**Scientist:** The target is a fibronectin type-III domain-containing protein: MVIKNRDDNELPGPPSKPQVTDVTKNSVSLSWQPGLAGATPISSFVIEAFSQSVSNSWQTVADHVKTTQYTVKGLRPNTIYLFMVRAVNTQGLSDPSPMSEPVRTQGTWISLHGTVE

The starting nanobody, numbered sequentially along its chain, is: DVQLVESGGGLVQPGGSLRLSCAYSGSISKIAYMDWYRQAPGKERELVAGIDLRKPSDADSTNYADSVKGRFTISRDSAKNTVYLQMNSLKPEDTAVYYCNAILQYYGGLENYWGQGTQVTVSS

Predicted starting complex, target first:
Amino acid sequence: MVIKNRDDNELPGPPSKPQVTDVTKNSVSLSWQPGLAGATPISSFVIEAFSQSVSNSWQTVADHVKTTQYTVKGLRPNTIYLFMVRAVNTQGLSDPSPMSEPVRTQGTWISLHGTVE
Amino acid sequence: DVQLVESGGGLVQPGGSLRLSCAYSGSISKIAYMDWYRQAPGKERELVAGIDLRKPSDADSTNYADSVKGRFTISRDSAKNTVYLQMNSLKPEDTAVYYCNAILQYYGGLENYWGQGTQVTVSS
């Protein structure tokens, strides 16, 4: 039995909204589910991030992700991020997932008598 | 399309208190976070306190810099579209311009809006 993909589209459907599963001062861990397959199987995912204090644009922060969970590293502390995920097959990229909930990375503290970490 | 008006800054002696207010207007249903930042001369602007306006619980909705925990309290009055920063036990190192910041979640990303700032000076 042949199950047609949506609208005979060669591209995959978008993944689910990524869930934030852990946060540190410089990383955010995400989990999602794949969307519908396109004409060929989903081979990987691309993760995009939007930061409230760095730029006013979406940036690719990971690609060739082979799993449905990933920890984005190298993030700035005390910074609010949004994330979206796209699925990849041999024909290209899906539309983006819904945006994650906004998440703020943990901060660096300054004690009255200590140094900044 | 959000406007922020800070008030409540001034000169105070060490150990004193001030309450800052930030009245917000415009596209207020899109506001995800309201934050207070401060900037001392020659230093970078730093987060002081933030509140997640999307969450109903006070304890889960607020965040503080370690340097102000236990001394400063961020709160909101949604009926007045106002966020407050109660500053107690003020120290000279709290001297800075304090800025209100609204973070809006729009389709396609986040936008930031800033107030003009209000000066807080702590000196004897």

**Colleague:** All structures and binding effects here are computed predictions that only experiments could confirm.

**Scientist:** The first trial pairs I103Q with G108Q, both in the binder's CDR3. What happens?

**Colleague:** Predicted affinity is far lower, so the start remains the running best. Originally, binder Ile103 rests against target Ile80, and the backbone of binder Gly108 hydrogen-bonds to target Trp58. With both glutamines, no reliable binding arrangement emerges. A polar amide may suit Ile80 poorly, but this trial cannot separate the two mutations.

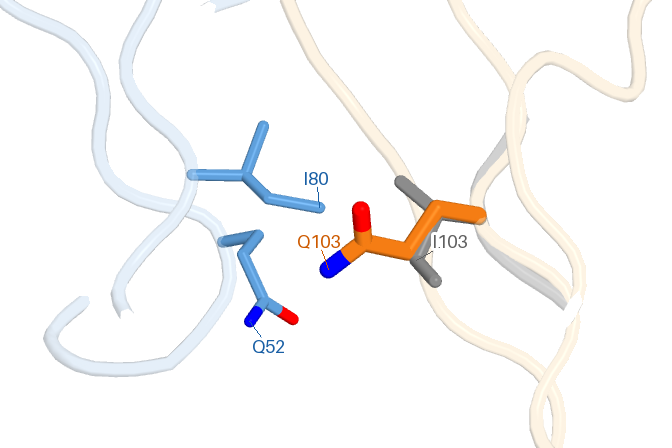
I103Q is laid onto the earlier design's pose near target Gln52 and Ile80, with the old side chain gray, the new one orange and target residues blue. Throughout, dashed lines are the polar contacts of just the one model drawn; only those that persist from model to model count as bonds in the text.

**Scientist:** What about D35Q, in CDR1?

**Colleague:** It is far inferior to the start by the score. Binder Asp35 forms a salt bridge with target Arg104, whereas the glutamine variant cannot be placed with confidence. Glutamine can hydrogen-bond but is longer and neutral, which suggests that the charge pairing matters.

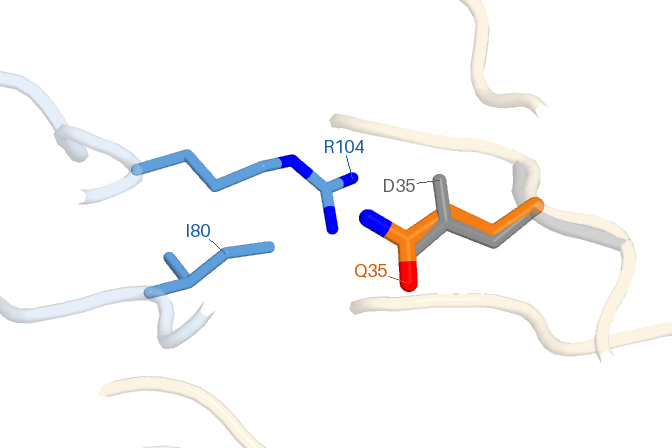
D35Q is overlaid on the earlier design's pose beside target Ile80 and Arg104.

**Scientist:** How does G108R fare in CDR3?

**Colleague:** Predicted affinity is higher, and this becomes the running best. Binder Arg108 makes the same backbone hydrogen bond to target Trp58 as glycine, so the contacts don't explain the gain. Glycine is unusually flexible, and giving this position a side chain may help steady the loop.

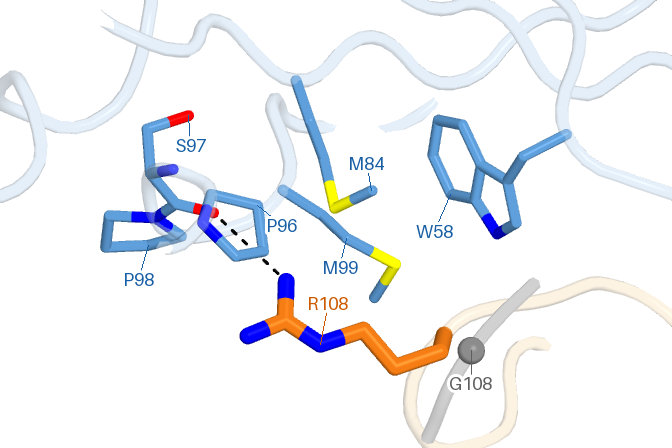
G108R is shown with target Trp58, Met84 and Pro96 through Met99.

**Scientist:** With Arg108 carried forward, what does Y33F do in CDR1?

**Colleague:** The two designs are about level by the score, so tyrosine stays. Binder Tyr33 lies against target Ile80 and Arg104, while phenylalanine lies against Ile80 and Pro102. Both offer an aromatic ring to this patch, and the hydroxyl seems to add little in this design.

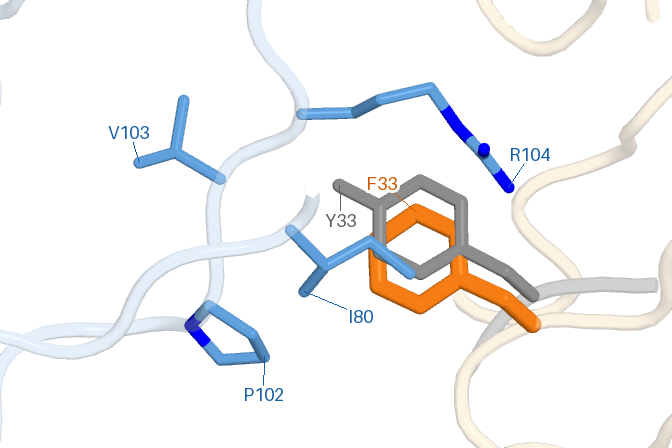
Y33F appears among target Ile80, Pro102, Val103 and Arg104.

**Scientist:** And I103Y, which puts an aromatic ring at that CDR3 position?

**Colleague:** Predicted affinity is much lower than for the running best. Binder Ile103 makes a hydrophobic contact with target Ile80, but with tyrosine the complex becomes uncertain. The large, flat ring may not fit a space that suits a compact, branched side chain.

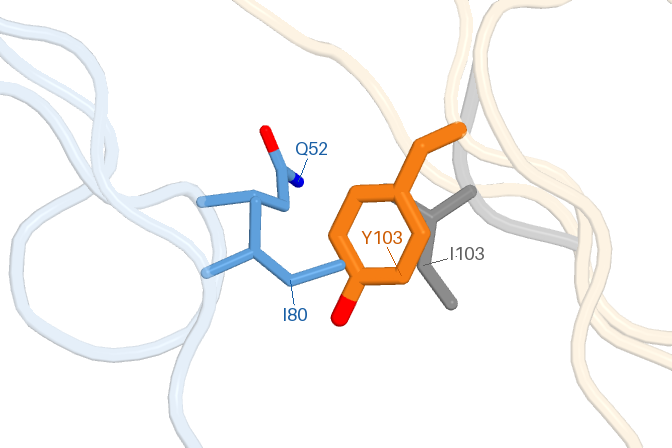
I103Y is shown beside target Gln52 and Ile80.

**Scientist:** Further along CDR3, how does L110I compare?

**Colleague:** By the score, it is far inferior. Binder Leu110 nestles among target Phe50, Gln52, Ile80 and Leu82, a mostly hydrophobic cluster, and the isoleucine variant has no dependable pose. The two side chains are equal in size and similarly nonpolar, so shape is the likely issue: isoleucine branches closer to the backbone.

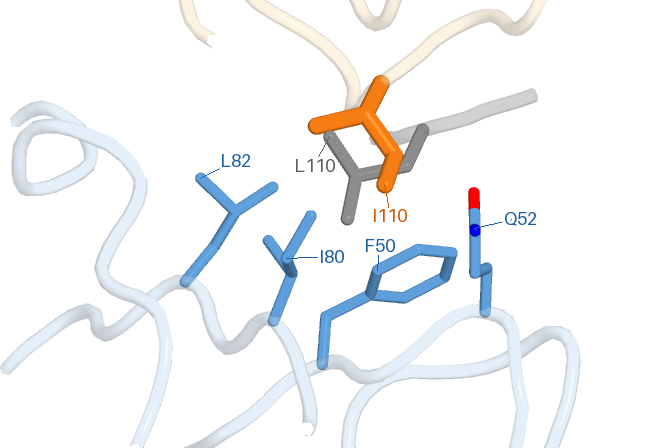
L110I is drawn with target Phe50, Gln52, Ile80 and Leu82.

**Scientist:** What does L110F give at the same position?

**Colleague:** It gives much lower predicted affinity. Where leucine fits between target Phe50, Ile80 and Leu82, phenylalanine leaves the binder's placement unresolved. Its rigid ring may be too bulky for the cluster, even though it is hydrophobic.

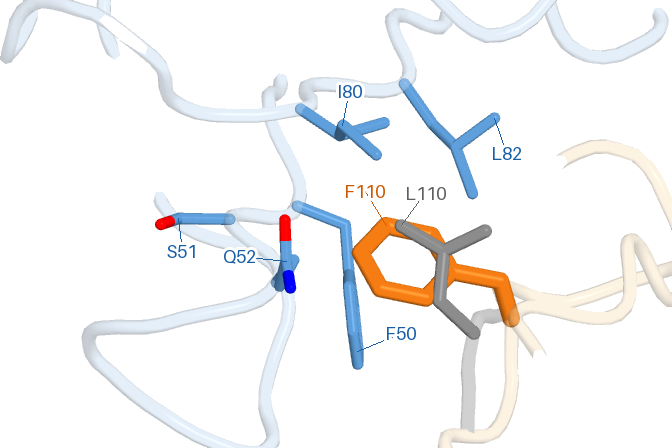
L110F appears with target Phe50, Ser51, Gln52, Ile80 and Leu82.

**Scientist:** Next is R108S, also in CDR3. How does it come out?

**Colleague:** Predicted affinity is essentially unchanged, and the running best keeps Arg108. Serine preserves the backbone hydrogen bond to target Trp58. Since a small, neutral residue does about as well, the earlier gain over glycine probably does not depend on arginine's charge or reach.

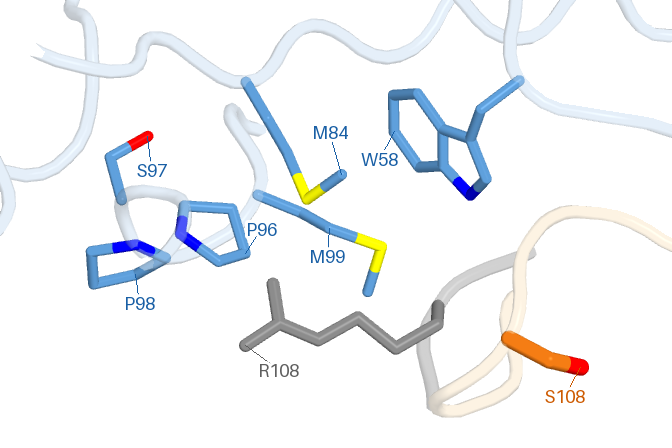
R108S is shown near target Trp58, Met84 and Pro96 through Met99.

**Scientist:** And L110T in that loop?

**Colleague:** That variant is far inferior by the score. Leucine's contacts with the target cluster around Phe50 and Leu82 give way to an uncertain complex. Threonine is shorter, branches early and carries a hydroxyl, so it probably covers this nonpolar surface poorly.

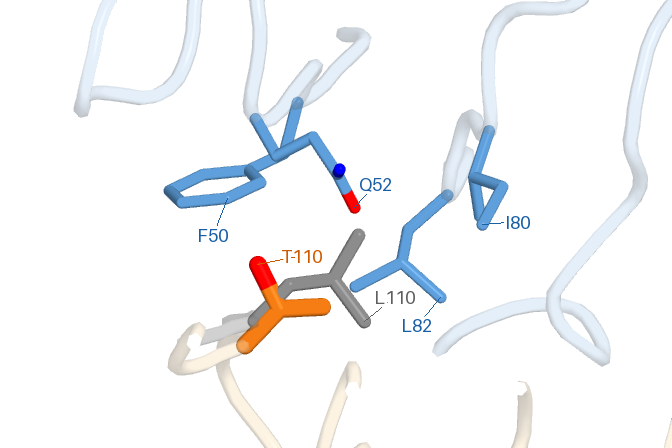
L110T is laid onto the earlier design's pose among target Phe50, Gln52, Ile80 and Leu82.

**Scientist:** What happens with I103M in CDR3?

**Colleague:** Predicted affinity is far lower. Isoleucine sits against target Ile80, while the methionine variant finds no convincing position on the target. Methionine is also hydrophobic, but it is unbranched and flexible, which suggests that this contact depends on isoleucine's compact shape.

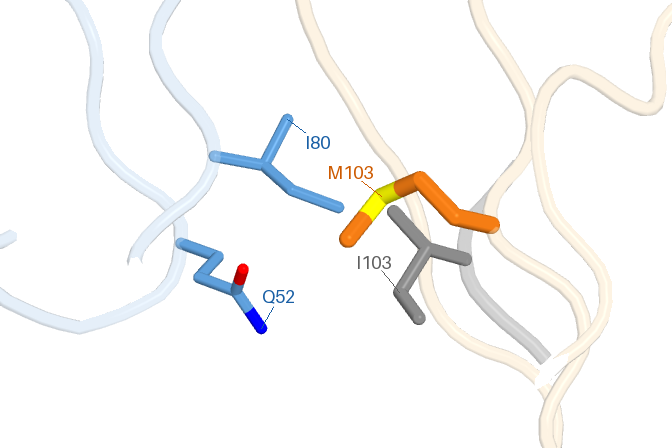
I103M is drawn next to target Gln52 and Ile80.

**Scientist:** Y106A removes a ring from CDR3. What is the result?

**Colleague:** It is far superior by the score and joins Arg108 in the running best. Tyrosine and alanine both only graze target Met99, so the visible changes lie elsewhere. Binder Tyr33 gains a hydrogen bond to the backbone of target Arg104. Binder Gln105 gains contact with target Leu82 and a hydrogen bond to the backbone of target Ser100. Removing a bulky ring may let these other residues settle more closely against the target.

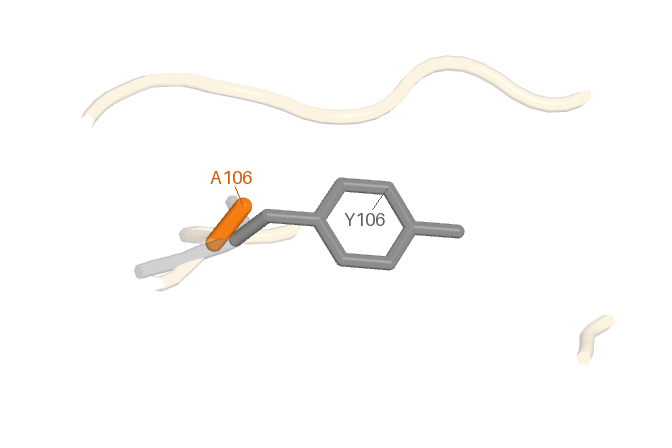
Y106A is shown with no target residue close enough to be drawn.

**Scientist:** On that design, what do A32N and Y33F do together in CDR1?

**Colleague:** Predicted affinity is higher, and both mutations are carried forward. Binder residue 32 only brushes target Pro102, before and after. Binder Phe33 keeps the ring's contacts with target Ile80, Pro102 and Arg104 but loses the hydrogen bond to the Arg104 backbone. These contacts don't account for the gain. Y33F alone makes little difference in the earlier design, but that one lacks Ala106, so neither mutation can take the credit here.

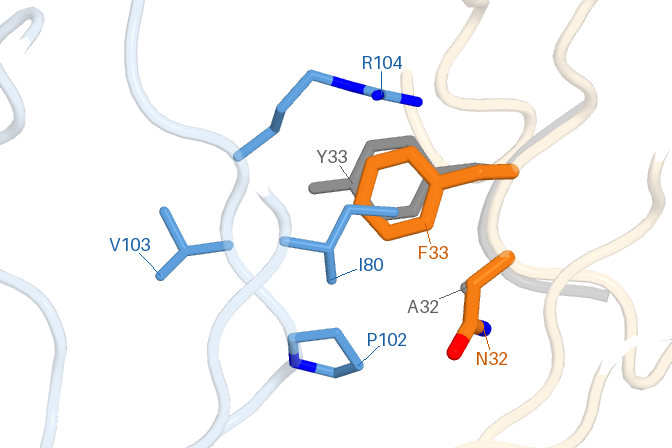
Y33F and A32N appear with target Ile80, Pro102, Val103 and Arg104.

**Scientist:** How about R108L with L110W, both in CDR3?

**Colleague:** The pair is far inferior to the new running best by the score. Binder Leu108 retains the backbone hydrogen bond to target Trp58 but loses the contact that arginine now makes with target Met84. Binder Trp110 still meets target Phe50, Gln52, Ile80, Leu82 and Pro102, but lacks the backbone hydrogen bond that Leu110 makes to Gln52. The large ring may displace the loop, though either mutation could contribute.

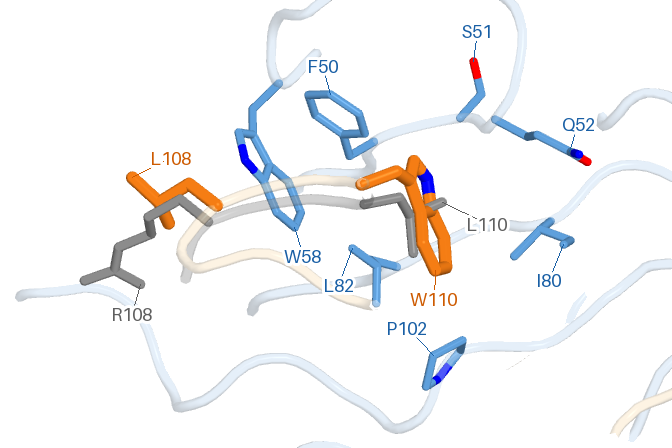
L110W and R108L are shown with target residues including Phe50, Gln52, Trp58, Ile80, Leu82 and Pro102.

**Scientist:** Turning to CDR2, what does R54Y do?

**Colleague:** It leaves predicted affinity much lower. Binder Arg54 forms a salt bridge with target Glu101, lies against target Pro102 and hydrogen-bonds to that proline's backbone. Tyrosine merely skims Glu101. Elsewhere, binder Asn32 gains contact with Pro102, while binder Asn63 loses its hydrogen bond to the backbone of target Thr105. A neutral ring apparently cannot replace arginine's combination of positive charge and hydrogen-bond donors.

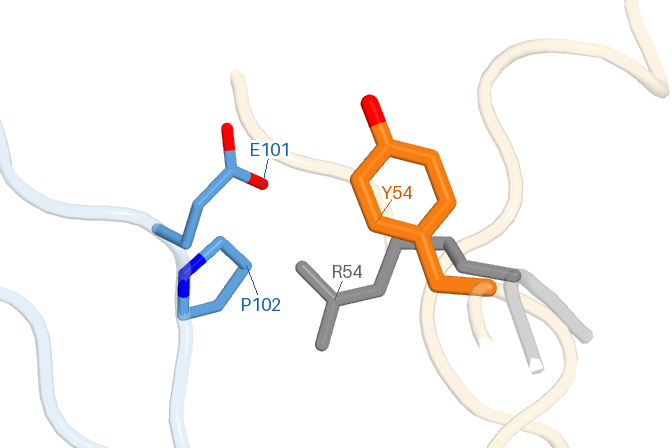
R54Y is drawn beside target Glu101 and Pro102.

**Scientist:** Back in CDR3, where does L110N stand?

**Colleague:** By the score it is far inferior. The binder shifts on the target, and of leucine's partners, asparagine keeps only target Phe50. The backbone hydrogen bond to target Gln52 also goes. Asparagine resembles leucine in outline, but its polar amide is probably costly to bury among hydrophobic residues.

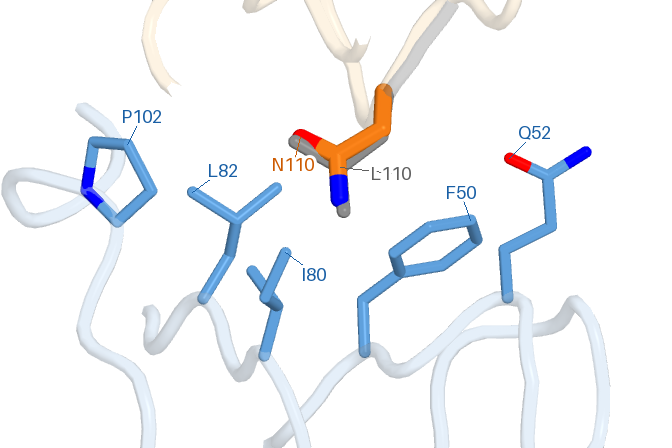
L110N appears with target Phe50, Gln52, Ile80, Leu82 and Pro102.

**Scientist:** What follows from I103P and E111P together in CDR3?

**Colleague:** Predicted affinity is far lower. In the running best, binder Ile103 contacts target Ile80 and binder Glu111 hardly reaches target Gln52. With the prolines, there is no trustworthy model of the complex. Proline restricts the backbone and removes its hydrogen-bond donor, so either mutation might distort the loop.

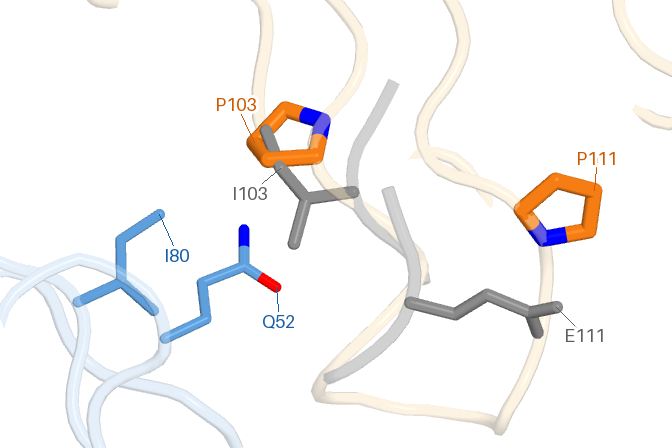
I103P and E111P are shown with target Gln52 and Ile80.

**Scientist:** And E111N by itself?

**Colleague:** It is comparable by the score, so the running best retains Glu111. Glutamate's marginal contact with target Gln52 disappears, and asparagine has no consistent partner on the target. The negative charge here seems to contribute little.

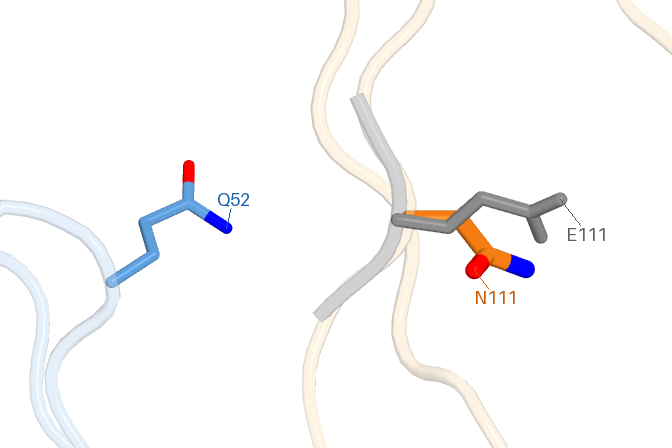
E111N is drawn near target Gln52.

**Scientist:** How does D35W fare in CDR1?

**Colleague:** Its predicted affinity is much lower, and the running best stands. Tryptophan cannot form binder Asp35's salt bridge with target Arg104, and the variant has no reliable placement. Bulk may play a part, but the similar outcome with glutamine points to the lost charge as a shared cause.

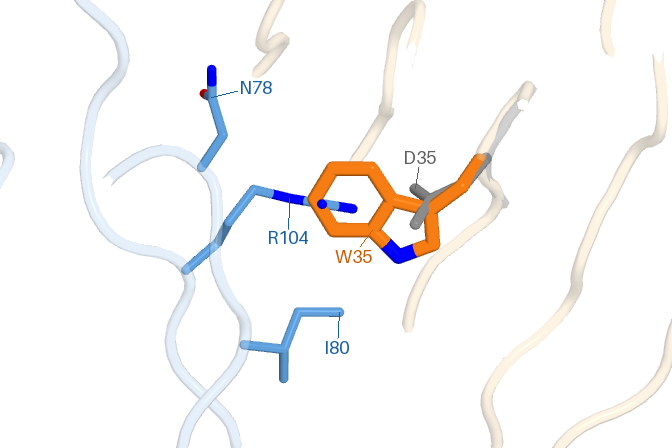
D35W is overlaid on the earlier design's pose near target Asn78, Ile80 and Arg104.

**Scientist:** Which design is best overall?

**Colleague:** The one carrying A32N, Y33F, Y106A and G108R. It is far superior to the start by the score, and its interface is predicted with confidence. Its sequence is: DVQLVESGGGLVQPGGSLRLSCAYSGSISKINFMDWYRQAPGKERELVAGIDLRKPSDADSTNYADSVKGRFTISRDSAKNTVYLQMNSLKPEDTAVYYCNAILQAYRGLENYWGQGTQVTVSS

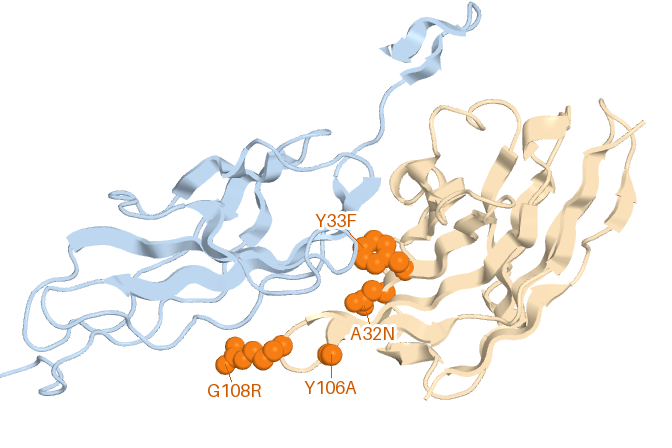
The whole final complex is shown with the target pale blue, the binder pale orange and the side chains that differ from the start as orange spheres.

**Scientist:** So what does this target want from a binder?

**Colleague:** The predictions favor closely fitted hydrophobic side chains around target Ile80. On the binder, that means isoleucine at 103, an aromatic ring at 33, and leucine at 110, which also reaches target Phe50 and Leu82. They also favor two charge pairs: binder Asp35 with target Arg104, and binder Arg54 with target Glu101.

The binder's framework adds modelled contacts that these trials don't test directly. Its Leu47, Asn63 and Tyr64 meet target Asn78, its Asp66 hydrogen-bonds to target Thr108, and its Lys69 lies against target Trp109. Likewise untested are binder Gln105, against target Met99 and Pro102, and binder Asn112, hydrogen-bonded to target Gln52.

Elsewhere in CDR3, the predictions favor alanine over tyrosine at 106 and arginine or serine over glycine at 108, while 111 accepts glutamate or asparagine. In CDR1, Asn32 is supported only together with Phe33. The changes to avoid are those that remove either salt bridge or alter the size, branching or polarity at binder positions 103 and 110, where even similar hydrophobic residues sharply lower predicted affinity.